The binder covers a patch of strands and neighbouring loops, with both polar and hydrophobic side chains, on heat shock protein HslJ from Pedobacter. It is a minibinder of 81 residues that meets this surface with two helices. All structures and outcomes here are computed, and no experiment backs them.

Target sequence, possibly one domain of the protein: MKNLFFAFVIILGLSSCAKELDTATKNNSKWVLTEWPGRIMPTAAQATLNISEGNKIGGKAFCNTYGGNASFNGNSIQFSQLFSTKMFCNELAEAETKFTADLQSVNSGSVAGGKLSLMKDGQVLMVFSKAE

Starting binder, the first baseline: SYLEKYLRNYNIYMYYAAEEEYYFEQAMEVNDILSNGGGLSEEERQRLEQLFQENLQKMDEADEKMDEALARMKYYARLMQ

This is the structural model for those sequences.
């Protein structure tokens, strides 16, 4: 009895996570980077990810603005065709380079509890919190 | 003076930074049409893809000018020490 209940909760939980990611990708959503394991998070600027209809993405990579595309298939995510402004932002330049590289290396993700987790091979690279 | 030359290159840098942002916004607009453009003919899609690449090229050209101005700013800043 209790084991069947836990199994149902797990199944419903997995379906809910996939639906939240699908909803975030089909509706316009705005995200702010809040956790960046293994990286130093700048305090003077924010990195953001805006997901728009037609799998268009954009945002701030701390100083410069970027755009690109995303493909979503279940929990699989791939960002592509990234382009950005290239203003010199001295102390933020290293963080911008690492943010862009980490974003390009993402291959999966999930949405739960107002957080978007972007991963490479199951390892969390970045966690965003929903803006607005 | 070295300060005057520094400030002239700062203005050149800011001019091309604004130009780069303009072409970035144009590239974003074209990409939006390509992403949402159900009903585009193959010819229309190819022309929009070319326009997208042209805007990226103009951004790169502006960035080259920004790099040149920045290098000159750094040079004159050093001379003011």
């Amino acid at each position: 009895m209790k084991n069947l209940f836990f199994a149902f909760v797990i199944i419903l939980g997995l379906s809910s996570c996939a639906k939240e990611l699908d909803t975030a990708t089909k509706n316009n959503s705005k995200w702010v980077l809040t956790e960046w394991p293994g990286r130093i998070m700048p305090t003077a600027a924010q990195a953001t990810l805006n997901i728009s209809e037609g799998n268009k993405i954009g945002g701030k990579a701390f100083c410069n603005t970027y755009g690109g595309n995303a493909s979503f298939n279940g929990n699989s995510i791939q960002f592509s065709q990234l382009f950005s402004t290239k203003m010199f932002c001295n102390e933020l330049a290293e963080a911008e380079t690492k943010f862009t590289a980490d974003l390009q290396s993402v291959n999966s993700g999930s949405v739960a509890g107002g957080k978007l987790s972007l991963m490479k091979d199951g390892q969390v690279l970045m966690v965003f919190s929903k803006a607005e | 003076s070295y300060l005057e030359k520094y400030l002239r290159n700062y203005n050149i840098y800011m001019y091309y930074a604004a130009e780069e942002e303009y072409y970035f916004e144009q590239a974003m607009e074209v990409n939006d049409i390509l992403s949402n453009g159900g009903g585009l003919s193959e010819e229309e899609r190819q022309r929009l893809e070319q326009l997208f690449q042209e805007n990226l090229q103009k951004m790169d050209e502006a960035d080259e000018k920004m790099d040149e101005a920045l290098a000159r700013m750094k040079y004159y800043a050093r001379l003011m020490q």

## Met59Leu

What does Met59Leu do in the binder's second helix? The design outperforms the start in silico and becomes the baseline. Met59 only grazes target Ser84 and Thr85, whereas leucine rests against Thr85, perhaps because its branched, less flexible shape fits better. Binder Asn31 also gains hydrogen bonds and packing with target Gln81, while binder Tyr13 and Glu20 lose hydrogen bonds to the target backbone.

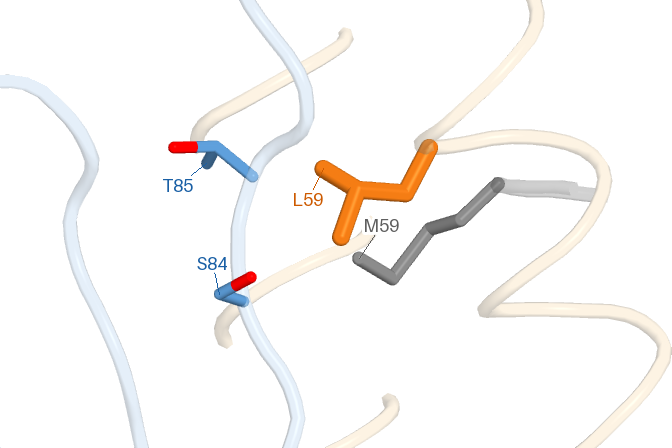
Met59Leu beside target Ser84 and Thr85, with the old side chain in gray, the new one in orange and target residues in blue. Dashes in these pictures mark polar contacts in a single prediction; some don't hold up in repeat predictions, and the text doesn't count them.

## Glu20Asn

How does Glu20Asn fare in the first helix? Predicted affinity is much lower, so Glu20 stays. The shorter asparagine contacts target Lys86 and hydrogen-bonds to its backbone, but gives up glutamate's packing against target Thr85. Binder Asn31 also lets go of target Gln81, and these losses seem to outweigh the gains.

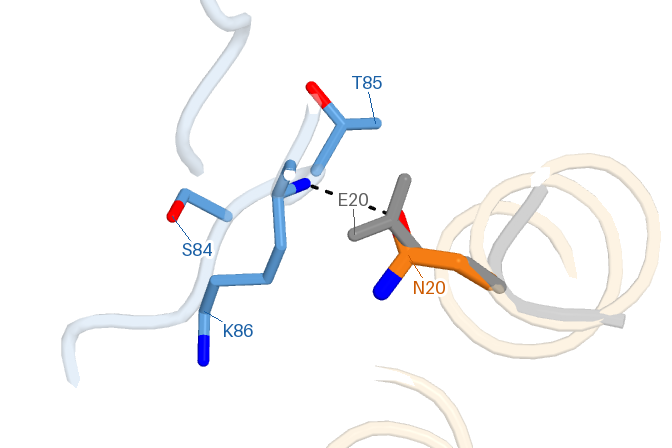
Glu20Asn near target Ser84, Thr85 and Lys86, with the old binder laid onto the new pose.

## Phe52Ala

What follows from Phe52Ala in the second helix? This design underperforms the baseline by a wide margin in silico and is dropped. Phe52 lies against target Phe83, and with alanine the binder can no longer be placed reliably. A methyl group probably cannot cover that aromatic ring as phenylalanine does.

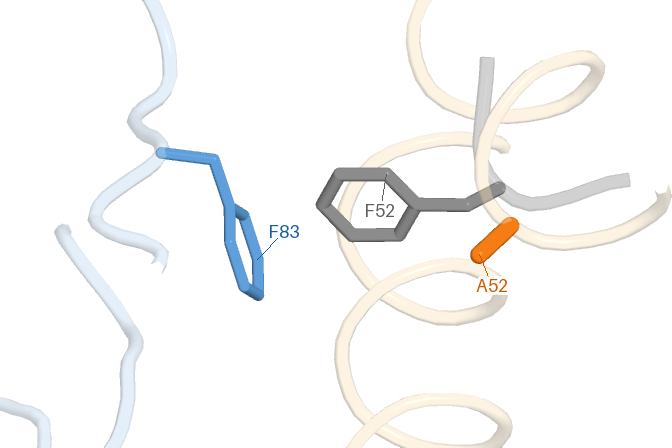
Phe52Ala beside target Phe83.

## Glu20His

Where does Glu20His leave the design? Predicted affinity is about the same, and the baseline stands. Histidine keeps the contact with target Thr85 and adds one with Lys86. The binder shifts, bringing its Tyr13 against target Phe88 but taking its Phe24 off target Tyr66, so gains and losses may cancel. A negative charge appears unnecessary at position 20.

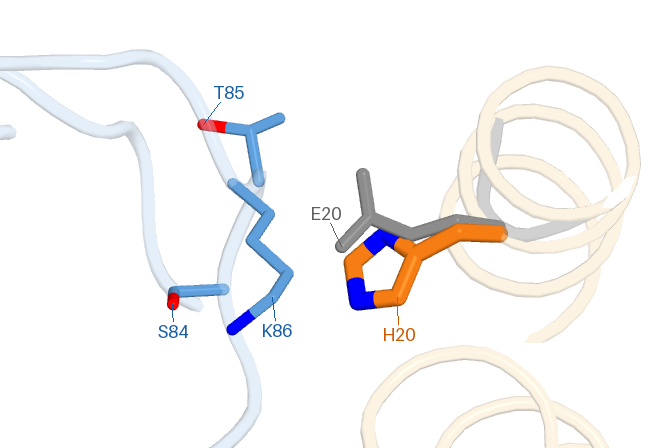
Glu20His near target Ser84, Thr85 and Lys86, with the old binder overlaid on the new pose.

## Leu70Glu

What is the effect of Leu70Glu, further along the second helix? The design comes out roughly level with the baseline in silico and is not adopted. Both leucine and glutamate merely brush target Met87, which may explain why a charge is tolerated at this edge of the interface.

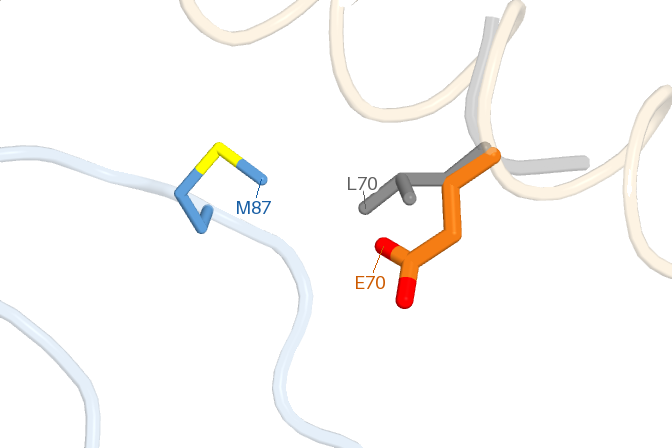
Leu70Glu beside target Met87.

## Ser1Asp

How does the binder respond to Ser1Asp in its N-terminal loop? Predicted affinity is essentially unchanged, and serine stays. Neither residue makes lasting contact with the target, so the added charge presumably has little to act on.

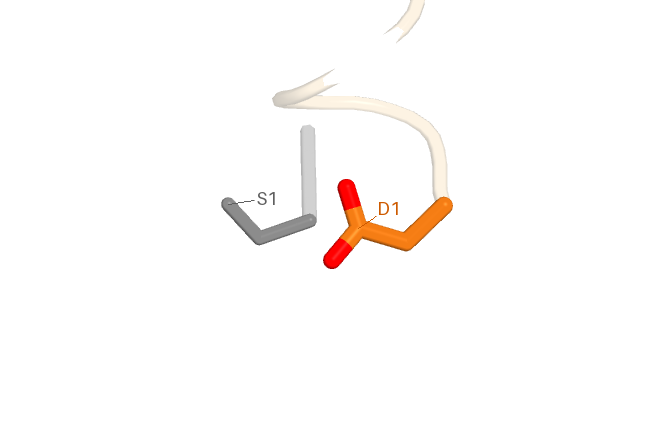
Ser1Asp, with no target residue close enough to be drawn.

## Leu56Pro

What happens with Leu56Pro in the second helix? Predicted affinity is far lower, and the mutation is discarded. Binder Leu56 sits against target Phe83, while the proline design has no dependable bound arrangement. Proline lacks both leucine's reach and the backbone NH that a helix uses for hydrogen bonding, so it may disturb the contact and the helix together.

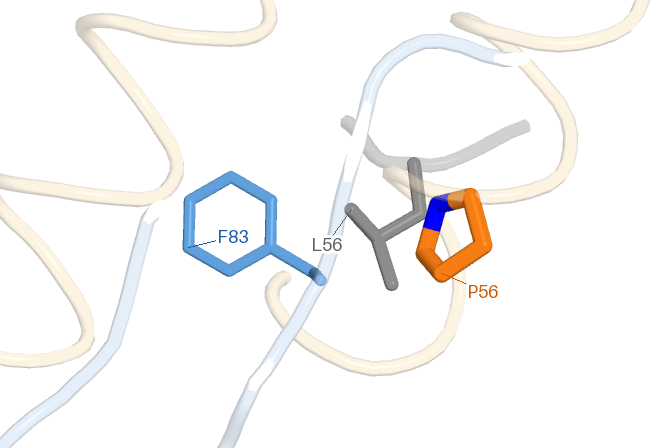
Leu56Pro beside target Phe83, with the variant laid onto the earlier design's pose.

## Glu20Lys

How does the charge reversal Glu20Lys compare with the baseline? It underperforms heavily in silico, so glutamate remains. Lysine hydrogen-bonds to target Thr65, but loses the packing on target Thr85 and brings a positive charge close to target Lys60. The binder shifts, and its Phe24 leaves target Tyr66 and Thr85. Repulsion may contribute, though the lost Thr85 contact is what lysine shares with asparagine at this position.

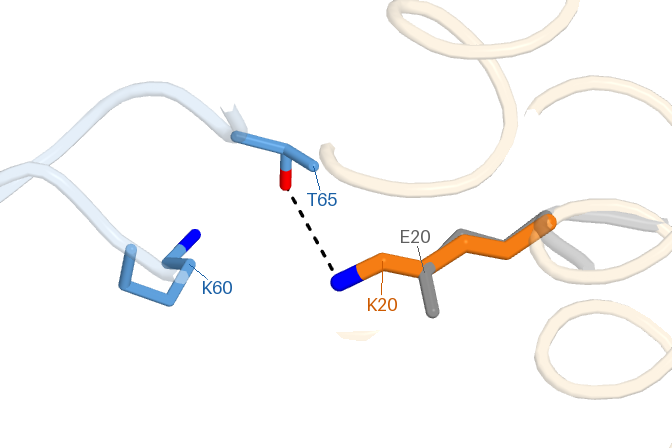
Glu20Lys near target Lys60 and Thr65, with the old binder laid onto the new pose.

## Phe24Lys

What does Phe24Lys bring to the first helix? It gives much lower predicted affinity and is not kept. In the baseline, Phe24 bridges strand and loop, touching target Thr65, Tyr66, Phe83 and Thr85. With lysine, no convincing complex emerges, plausibly because burying a charge in this partly aromatic site is costly.

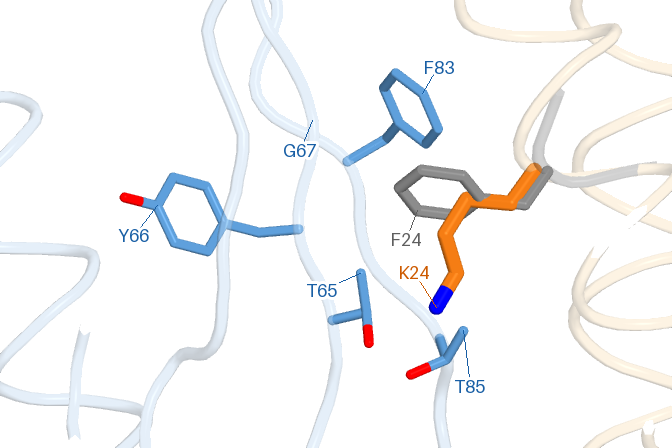
Phe24Lys among target Thr65, Tyr66, Gly67, Phe83 and Thr85, with the variant laid onto the earlier design's pose.

## Phe24His

And what of Phe24His at the same site? In silico it greatly underperforms the baseline, which keeps Phe24. The binder's placement is uncertain, leaving no new contacts to compare. Histidine is aromatic but smaller and more polar, which suggests that a ring alone is not enough beside target Tyr66 and Phe83.

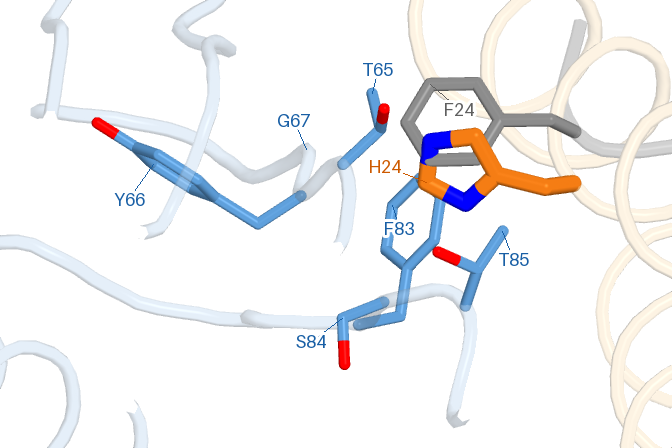
Phe24His among target Thr65, Tyr66, Gly67, Phe83, Ser84 and Thr85.

## Ser35Pro

How does Ser35Pro play out near the end of the first helix? Predicted affinity is far lower, so serine is retained. Ser35 touches target Asn69 and hydrogen-bonds to target Gln81, whereas proline only skims target Lys56. Binder Asn31 also leaves Gln81 for the backbone of target Gly68. The missing hydroxyl and a distorted helix end could both play a part.

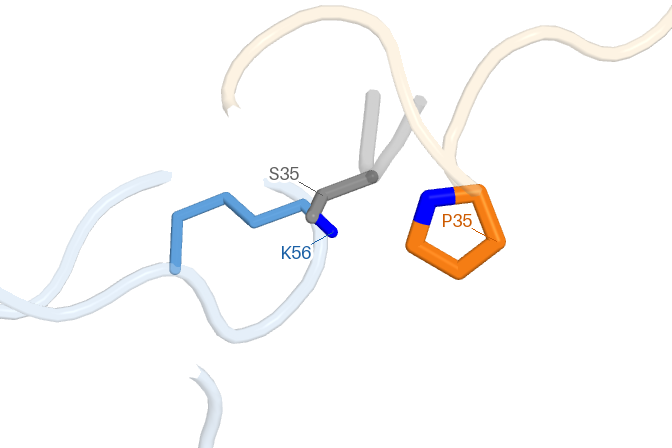
Ser35Pro near target Lys56, with the old binder overlaid on the new pose.

## Leu56Thr

What comes of Leu56Thr in the second helix? The design underperforms sharply in silico and is set aside. Leucine reaches target Phe83, but the shorter, more polar threonine holds no consistent target contact, and binder Asn31 loses target Gln81. Together with the proline result, this points to a need for a sizeable, helix-friendly hydrophobic residue.

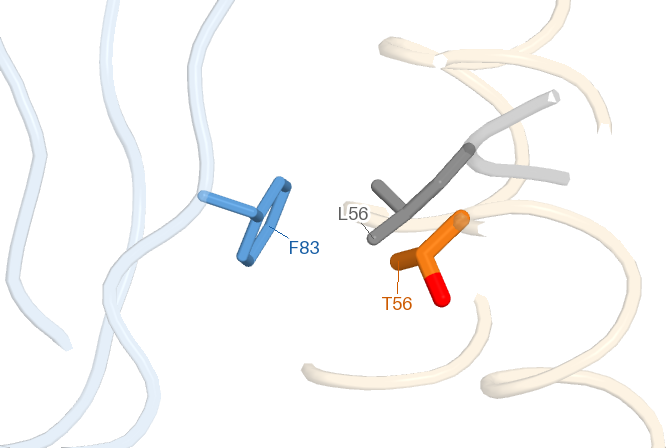
Leu56Thr beside target Phe83.

## Leu70Phe

How does Leu70Phe measure up? Its predicted affinity is much lower than the baseline's, and leucine stays. Where leucine hardly reaches target Met87, phenylalanine settles against target Phe88, while binder Ser35 loses its hydrogen bond to target Gln81. These contacts do not readily explain so large a drop.

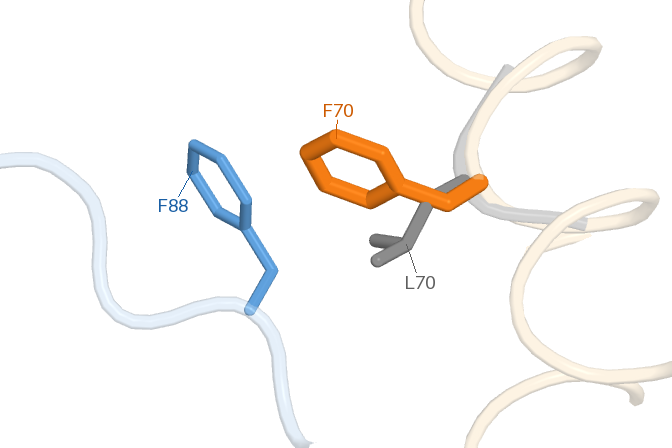
Leu70Phe beside target Phe88, with the old binder laid onto the new pose.

## Asp67Asn

What does Asp67Asn change in the second helix? Predicted affinity is higher, and this design, still carrying Met59Leu, becomes the baseline. Both side chains lie against target Met87 and Phe88 and hydrogen-bond to the Phe88 backbone, but asparagine also bonds to the backbone of target Lys86. An amide can donate as well as accept hydrogen bonds, which probably suits this loop better than a carboxylate. The gain comes even though binder Leu59 loses its packing on target Thr85.

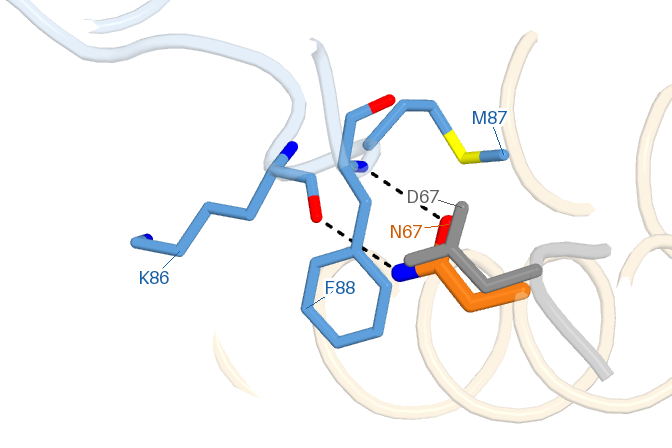
Asp67Asn beside target Lys86, Met87 and Phe88.

## Asn67Gln

Where does Asn67Gln take this baseline? The design underperforms it by a large margin in silico, so Asn67 is carried forward. Glutamine makes only glancing contact with target Lys86, losing the backbone hydrogen bonds and the packing on target Met87 and Phe88. Its extra methylene likely puts the amide out of register. Binder Tyr13 and Glu20 regain bonds to that backbone, apparently without compensating.

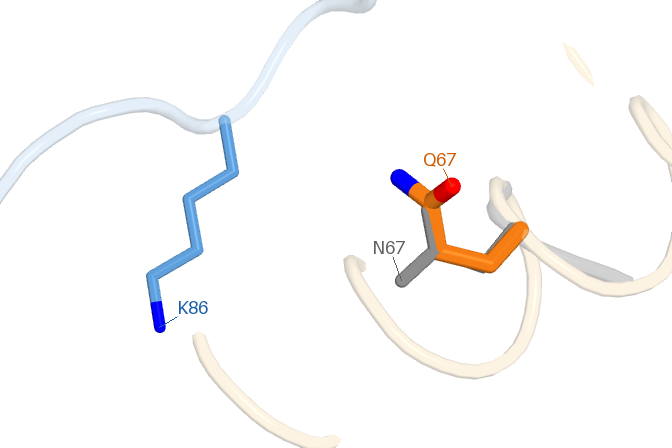
Asn67Gln near target Lys86, with the old binder overlaid on the new pose.

## Phe24Met

How does Phe24Met fare in the first helix? It roughly matches the baseline in silico, and phenylalanine stays. Methionine still nestles against target Thr65, Tyr66 and Phe83, though it misses Thr85. Set beside lysine and histidine, it suggests that hydrophobic bulk matters more here than aromaticity.

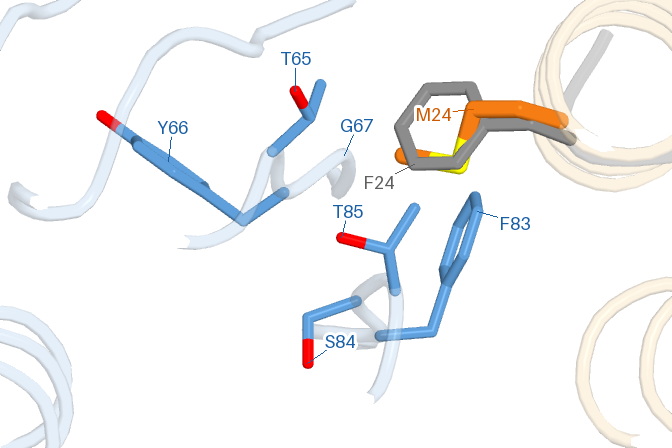
Phe24Met among target Thr65, Tyr66, Gly67, Phe83, Ser84 and Thr85.

## What this target wants

The best design combines Met59Leu and Asp67Asn. It far outperforms the start in silico, and its interface is predicted with confidence.

Final sequence: SYLEKYLRNYNIYMYYAAEEEYYFEQAMEVNDILSNGGGLSEEERQRLEQLFQENLQKLDEADEKMNEALARMKYYARLMQ

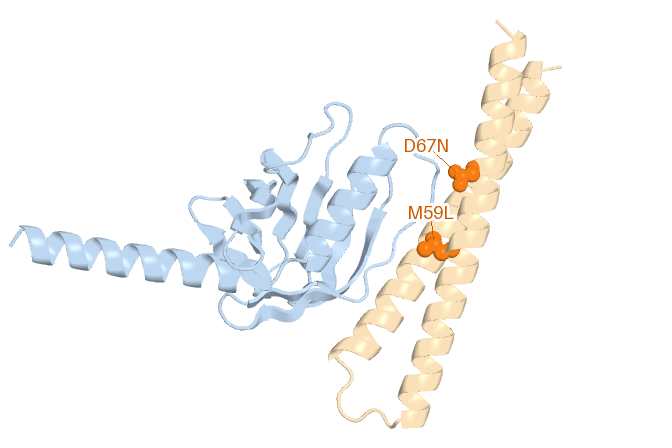
The whole final complex, with the target in pale blue, the binder in pale orange and side chains that differ from the start as orange spheres.

The predictions favor a hydrophobic cluster around target Phe83, built from binder Phe24, Ala27, Met28, Phe52 and Leu56. Positions 24, 52 and 56 appear to need large nonpolar side chains, with methionine an acceptable alternative at 24.

Along the target loop from Thr85 to Phe88, they favor asparagine at binder position 67 to pair with the backbone, leucine over methionine at 59, and a residue at 20 that reaches target Thr85, as glutamate and histidine do. The modelled interface also includes a salt bridge from binder Asp60 to target Lys86, and hydrogen bonds from binder Asp63 and Asn31 to the backbones of target Lys86 and Gln81 respectively, though no mutation tests these directly.

The predictions argue against proline at binder positions 35 and 56, alanine at 52, threonine at 56, lysine or histidine at 24, asparagine or lysine at 20, glutamine at 67 and phenylalanine at 70. An acidic residue at position 1 or 70 is tolerated but brings no predicted gain.